The target is an AlpA family phage regulatory protein from Janthinobacterium sp. FT68W.

Target sequence: MHDTKDHSVLRLPASAKKMGRANSTYWQDVKNGTVPPAIRLGKRSVGWLLAELDAILAARALASRTNTPLDIKLFVSILAGPRLSLKKCNETTEGVENV

Starting nanobody, numbered sequentially: EVQLQASGGGLVQAGGSLRLSCAASGRTSGLAIRAWFRQAPGKEREFVTAINTLRGSSSYTDSVKGRFTISRDNAKNTVYLEMNSLKPEDTAVYYCATATPADLGRILNQGGGVYWGQGTQVTVSS

Predicted starting complex, target first:
């Protein structure tokens, strides 16, 4: 159990375990946009914000309990998505270093 | 108690531009998500765009991508929607909504725990 304003960063094994996923499946979820993109912690290390993973779990739990659909990709893109298209295709030389 | 004030609507010719504002006041702590929906006559209310005001990340419905831009001014607790290259099919009442990040799923499903403002009319003439 964490504080209300927990800014912790989780590494891959902890993040996958928190989401109830194997490591490889968790990476597939990241690729598919159903889990937020990793943030860079250093030159070769990445992690995920605990608060963002908690928000996803809360949204999934709500949808499951109420038997309602959830557009998880839309949810993740609003919650923690990269800024529109500037990162991938058109301006890849700019923001890549800081993600 | 939270109040949202949507403004900036009006009548504009096709191809024109408008800027909508959504100002929040009252107990706004933790309400980082701000969204725009619209409702055309005879249609259900539909998602247009939303922004996470803490992170700046945003998403758009496909029909407005490249034409609409959402932005924030956190000092004024206000979110803007710049609407360019307006088309007659953009005619609708535009509504602003807010929620916590944990309740973002409720915004997208238009469920409980979401605070809605009054709408502002946008009319695009051909």
């Amino acid at each position: 159990m964490h504080d209300t304003k927990d800014h912790s960063v989780l590494r891959l094994p902890a993040s996958a375990k928190k989401m109830g996923r194997a490591n490889s499946t968790y990476w597939q979820d990241v690729k598919n946009g159903t889990v937020p993109p990793a943030i860079r912690l250093g030159k070769r290390s990445v992690g995920w914000l605990l608060a963002e993973l908690d928000a996803i779990l809360a949204a999934r739990a709500l949808a499951s309990r109420t038997n309602t659909p959830l557009d998880i990709k839309l949810f993740v893109s609003i919650l923690a998505g990269p800024r529109l298209s500037l990162k991938k295709c058109n301006e890849t030389t700019e923001g890549v270093e800081n993600v | 108690e939270v109040q949202l004030q949507a403004s900036g609507g009006g009548l504009v010719q096709a191809g024109g531009s408008l800027r909508l504002s959504c100002a929040a006041s009252g107990r706004t702590s933790g309400l980082a998500i701000r969204a725009w929906f619209r409702q055309a006559p005879g249609k259900e209310r539909e998602f247009v765009t939303a922004i996470n005001t803490l992170r700046g990340s945003s998403s758009y419905t496909d029909s407005v991508k490249g034409r609409f831009t959402i932005s924030r001014d956190n000092a004024k607790n206000t979110v803007y929607l710049e609407m360019n290259s307006l088309k007659p099919e953009d005619t609708a009442v535009y509504y602003c909504a807010t929620a916590t990040p944990a309740d973002l799923g409720r915004i997208l499903n238009q469920g409980g725990g979401v605070y809605w403002g009054q709408g502002t009319q946008v009319t695009v003439s051909s």

All structures and effects on binding described here come from computation, not experiment.

## Step 1: S57N

The binder's Ser57, in CDR2, hydrogen-bonds to the backbone of target Ile78 and rests against Gly81. With asparagine there, predicted affinity is essentially unchanged. Asn57 keeps both contacts and adds a bond to the target's Ser77 backbone, to no evident benefit. Serine stays.

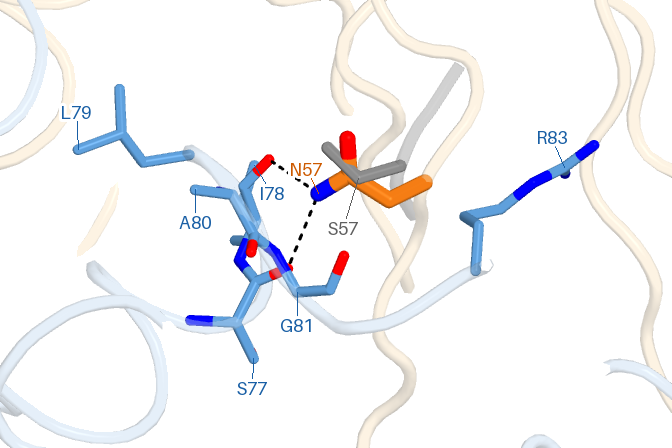
S57N beside target Ser77 to Gly81, with the old side chain gray, the new one orange and target residues blue. Here and below, any dashes link polar atoms that lie close in one sampled model; some don't hold up in repeat predictions, and the text doesn't count them.

## Step 2: A102L/N109H

In CDR3, Ala102 grazes target Ala55 and Ala58, while Asn109 bonds to the backbone of target Pro69. The pair outperforms the starting nanobody in silico and becomes the working design. Leu102 lies against target Asp54, Ala55 and Ala58, and His109 meets Leu62, as the binder shifts and sheds some CDR2 contacts. Fuller coverage of this target helix may explain the gain, but neither mutation can be credited alone.

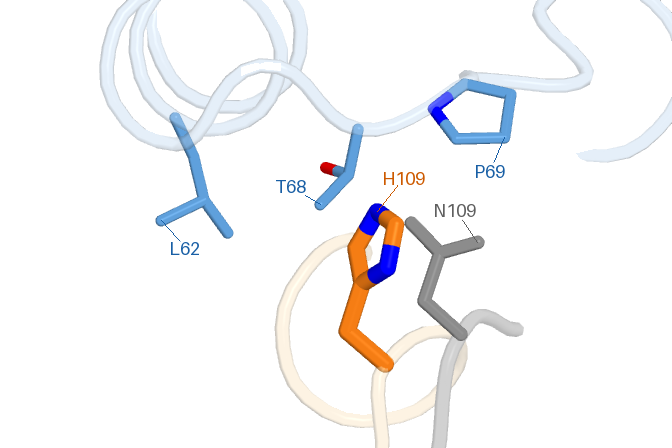
N109H with target Leu62, Thr68 and Pro69.

## Step 3: G105H

CDR3's Gly105 only brushes target Ala59, Leu62 and Phe75. Histidine here is predicted to impair binding and is not kept. It sits more closely against all three, so contacts alone do not explain the loss; burying a polar ring without a hydrogen-bond partner may be costly.

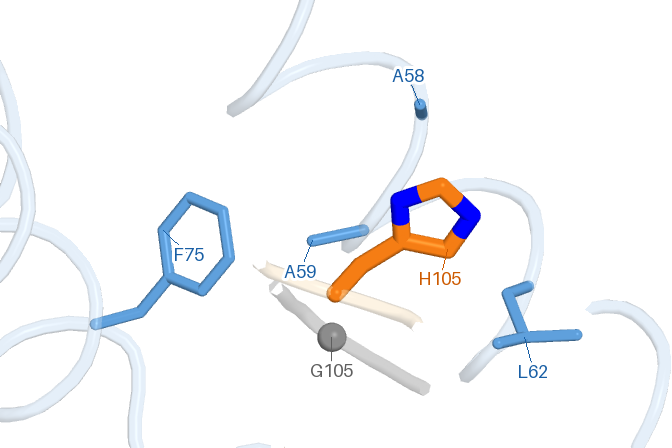
G105H among target Ala58, Ala59, Leu62 and Phe75.

## Step 4: I107L

Ile107, in CDR3, has no stable contact with the target. On switching to leucine, the modelled interaction gets stronger, and the mutation is carried forward. Leu107 makes no lasting contact either, so the effect may be indirect, perhaps through the loop's shape.

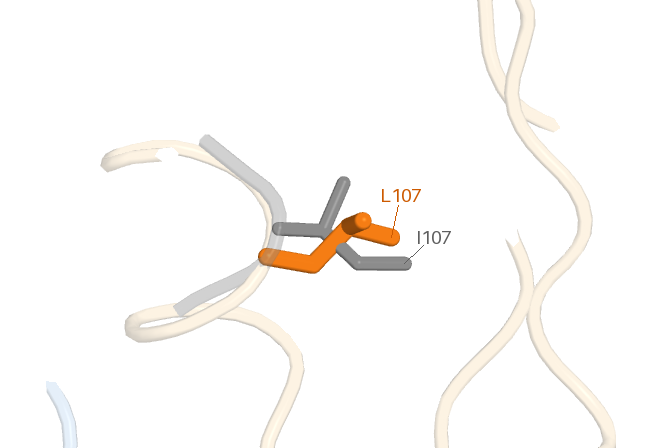
I107L, with no target residue near enough to draw.

## Step 5: S59T/L104F

CDR2's Ser59 skims target Leu74, Ser77 and Ile78, and CDR3's Leu104 nestles against target Phe75, Ile78 and Leu79. Predicted affinity falls sharply, and both mutations are dropped. The variant cannot be placed reliably on the target, leaving no contacts to interpret. Either larger side chain might crowd this helix.

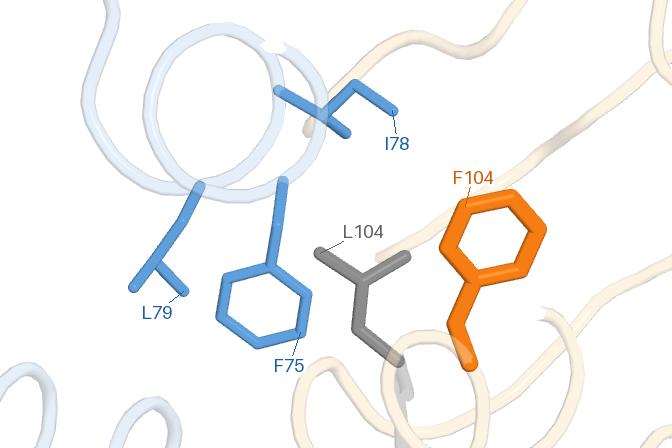
L104F overlaid on the working design's pose, with target Phe75, Ile78 and Leu79.

## Step 6: R55G/P101Y

Arg55, in CDR2, forms a salt bridge with target Glu52 and leans on Ala80. Pro101, in CDR3, lightly touches target Ala55 and Leu79. This variant underperforms in silico and is set aside. Tyr101 meets target Leu79 and some contacts appear elsewhere, but Gly55 loses touch with the target. The missing charge pair is a plausible cause, though tyrosine could contribute.

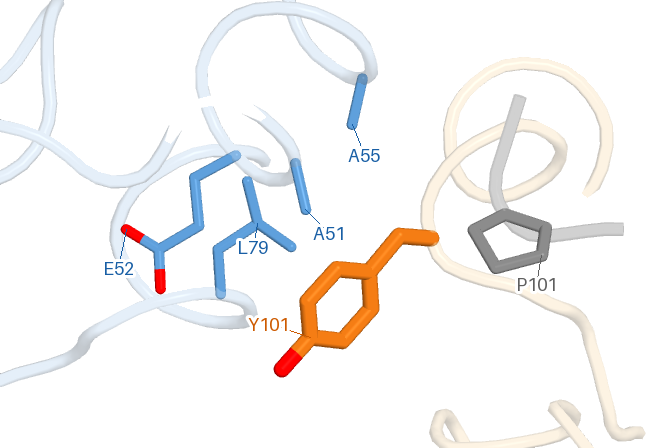
P101Y near target Ala51, Glu52, Ala55 and Leu79.

## Step 7: S57M/G105L

The binder's Ser57 bonds to the target's Ile78 backbone and contacts Ala80, while Gly105 still just brushes target Ala59, Leu62 and Phe75. The modelled interaction gets weaker, so the working design stands. In a shifted pose, Leu105 reaches target Ala59, Leu62, Ala63 and Leu70, and Met57 lies against Ala80 and Gly81. The added nonpolar contact may not repay the lost hydrogen bond at position 57.

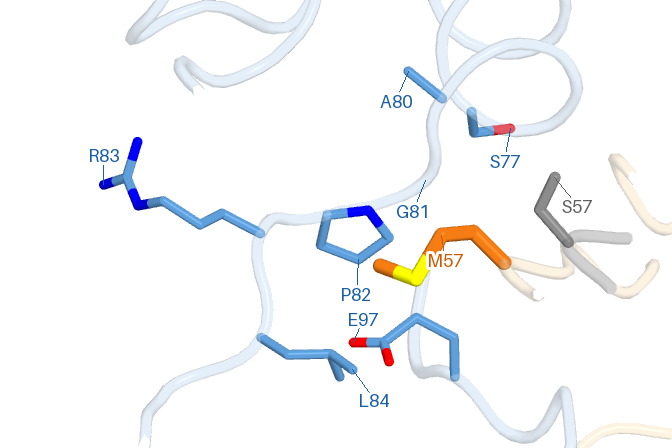
S57M near target Ser77 and Ala80 to Leu84.

## Step 8: P101L

The binder's Pro101, at the fringe of target Ala55 and Leu79, now changes alone. Leucine is predicted to improve binding and joins the working design. It only grazes target Ala51, Ala55 and Leu79, but the binder's Ser57 gains a bond to the Leu79 backbone and Ser59 settles against target Ser77. Removing proline's backbone constraint may let the binder seat better.

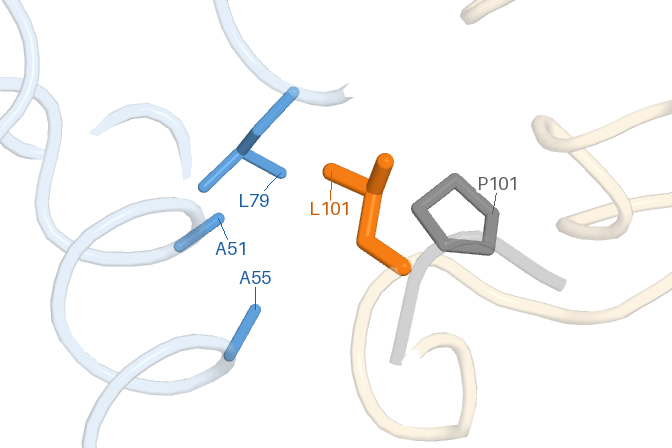
P101L with target Ala51, Ala55 and Leu79.

## Step 9: N52P/G105R

CDR2's Asn52 hydrogen-bonds to the backbone of target Leu79, and the binder's Gly105 faces target Ala59, Leu62 and Phe75. The pair underperforms badly in silico and is discarded. No dependable binding arrangement emerges. Proline cannot donate asparagine's hydrogen bond, and arginine brings charge to a nonpolar patch, so either could be responsible.

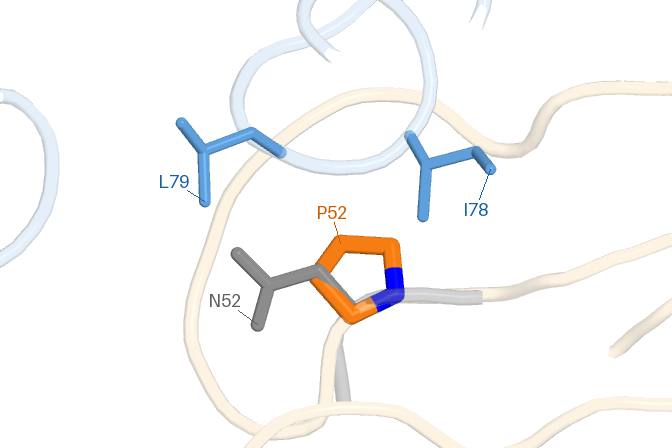
N52P overlaid on the working design's pose, with target Ile78 and Leu79.

## Step 10: L101M

The binder's Leu101 makes glancing contact with target Ala51, Ala55 and Leu79. Methionine performs about equally in silico, and leucine is retained. Met101 sits more firmly against Leu79, which suggests that close contact here matters little and either flexible nonpolar side chain will serve.

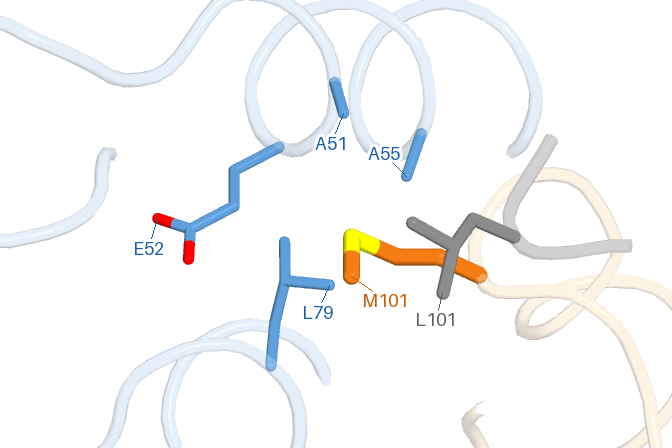
L101M near target Ala51, Glu52, Ala55 and Leu79.

## Step 11: S59V

The binder's Ser59 rests against target Ser77. With valine, predicted affinity falls steeply, so serine remains. Val59 contacts target Leu74 and Ile78, but the binder moves, and its Ser57 loses both its bonds to the Ile78 and Leu79 backbone and its contact with Ala80. A branched side chain seems to push CDR2 out of position, which would also fit threonine in step 5.

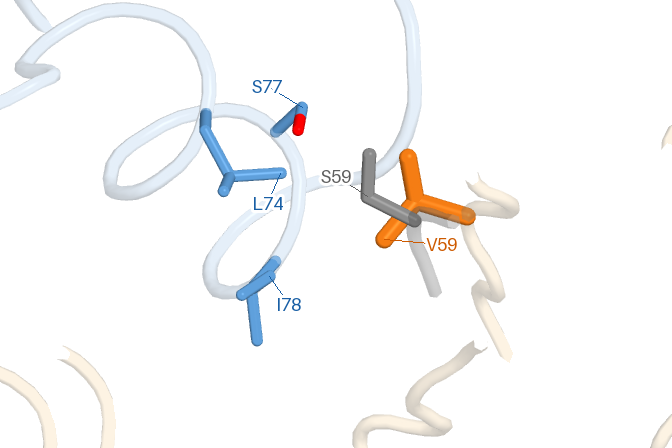
S59V beside target Leu74, Ser77 and Ile78.

## Step 12: S29D/S59I

Ser29, in CDR1, has no lasting target contact, while the binder's Ser59 adjoins target Ser77. The modelled interaction gets much weaker, and neither mutation is kept. Asp29 does not engage the target. Ile59 meets target Leu74 and Ile78, but the pose changes, and the binder's Phe47 and Ala50 lose their hold on that helix. The resemblance to valine points toward position 59, without clearing Asp29.

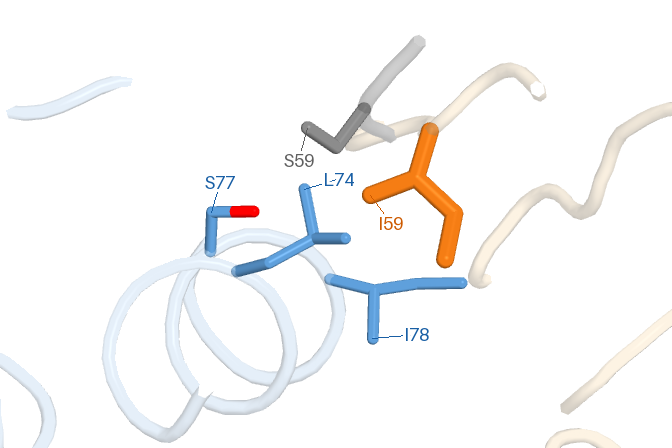
S59I beside target Leu74, Ser77 and Ile78.

## Step 13: G105H/G111L

In CDR3, Gly105 lies loosely by target Ala59, Leu62 and Phe75, and Gly111 makes no stable contact. Predicted affinity rises, and both mutations enter the working design. His105 fits against target Ala59, Leu62, Ala63 and Leu70 and hydrogen-bonds to Thr68. Leu111 covers target Leu62, and the binder's His109 gains contact with Thr68 and Pro69, although a few contacts fade elsewhere.

Unlike in step 3, histidine has a polar partner. Leu111 may enable this, but so might Leu101 and Leu107, both acquired since then.

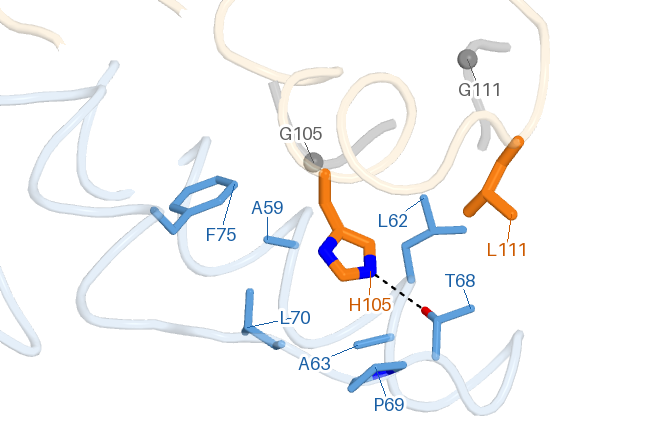
G105H/G111L with target Ala59, Leu62, Ala63 and Thr68 to Leu70.

## Step 14: S57I/S58T

CDR2's Ser57 now bonds to the backbone of target Ile78, Leu79 and Ala80, while its neighbor Ser58 skims target Ser77 and Ile78. The pair is predicted to impair binding severely and is rejected. Ile57 touches target Ala80 and Gly81 without those bonds, and Thr58 loses contact. As with methionine, a nonpolar side chain probably leaves the backbone at this helix end unsatisfied, though Thr58 may share the cost.

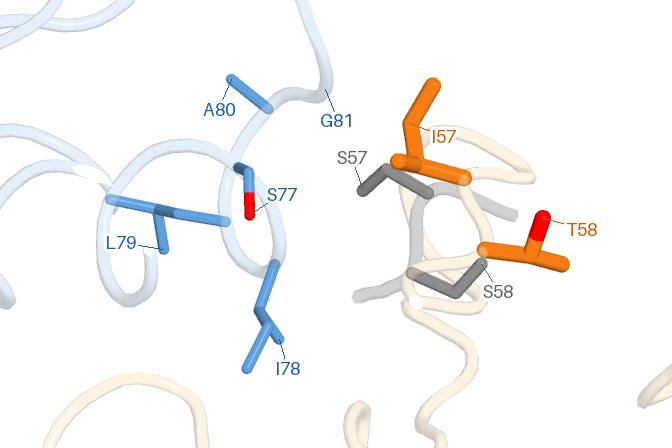
S57I/S58T along target Ser77 to Gly81.

## Step 15: R106K/L111Y

CDR3's Arg106 and Leu111 both lean on target Leu62. The variant underperforms by a wide margin in silico, leaving the working design unchanged. Both replacements still touch Leu62, and Tyr111 adds a bond to target Thr68, while the binder's His105 loses target Ala63 and His109 loses Thr68. Tyrosine may disturb the histidines, but these modest changes do not clearly explain so large a drop.

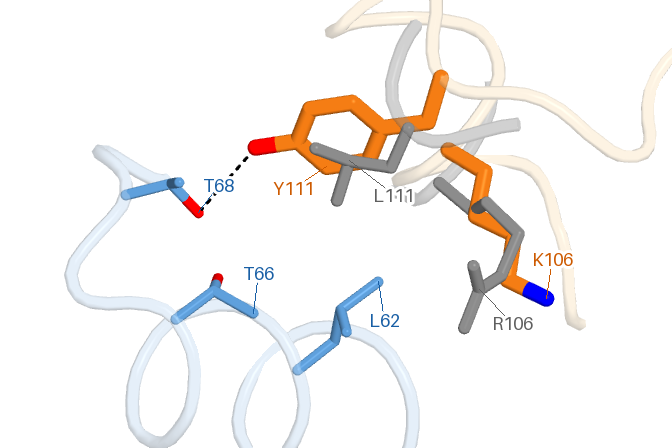
R106K/L111Y with target Leu62, Thr66 and Thr68.

## Step 16: R55F

The binder's Arg55 pairs with target Glu52 and contacts Ala80. Phenylalanine makes the modelled interaction far weaker, so arginine stays. Phe55 meets target Leu49 instead, the salt bridge disappears, and the binder's Ser57 loses its bond to the Ala80 backbone. Together with step 6, this suggests that the charge pair helps anchor CDR2.

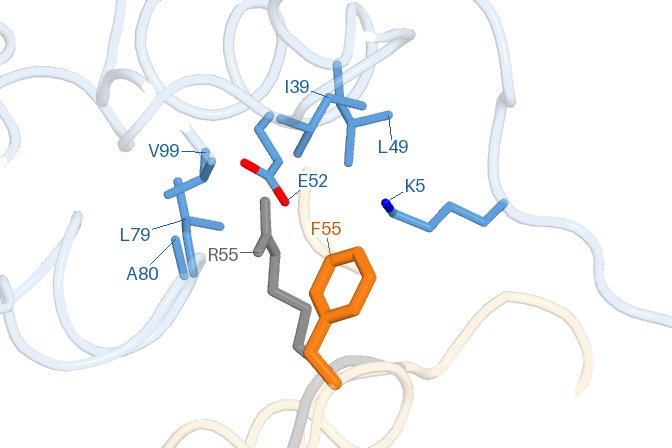
R55F near target Ile39, Leu49, Glu52, Leu79 and Ala80.

## The resulting design

The best design is the one from step 13, carrying P101L/A102L/G105H/I107L/N109H/G111L, all in CDR3. Its predicted affinity is far above that of the starting nanobody, and its interface is modelled with confidence.

Final sequence: EVQLQASGGGLVQAGGSLRLSCAASGRTSGLAIRAWFRQAPGKEREFVTAINTLRGSSSYTDSVKGRFTISRDNAKNTVYLEMNSLKPEDTAVYYCATATLLDLHRLLHQLGGVYWGQGTQVTVSS

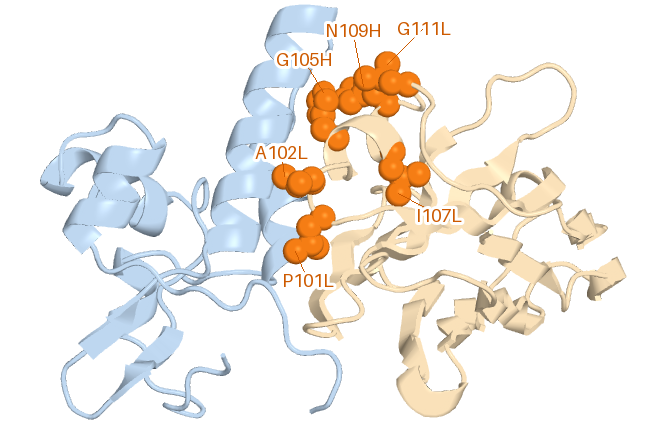
The final complex, with the target pale blue, the binder pale orange and side chains that differ from the start as orange spheres.

## What this target wants

The predictions favor nonpolar contact with the target's Leu74, Phe75, Ile78 and Leu79, supplied by the binder's Phe47, Ala50, Leu104 and Leu108. At the end of that helix, they favor polar CDR2 residues: Asn52 and a small hydrogen-bonding side chain at 57 for the target backbone, and Arg55 for target Glu52. Position 59 does best as a small serine.

Around target Leu62 and the following loop, the favored combination is the binder's His105, Arg106, His109 and Leu111, with the histidines bonding to target Thr68 and the Pro69 backbone. Leu102 covers target Asp54, while leucine at 107 and leucine or methionine at 101 appear to help indirectly.

The predictions argue against branched side chains at 59, nonpolar ones at 57, removing the charge at 55, and histidine at 105 without a polar partner. Extra contact is a poor bargain in these models when it costs CDR2 its hydrogen bonds or salt bridge.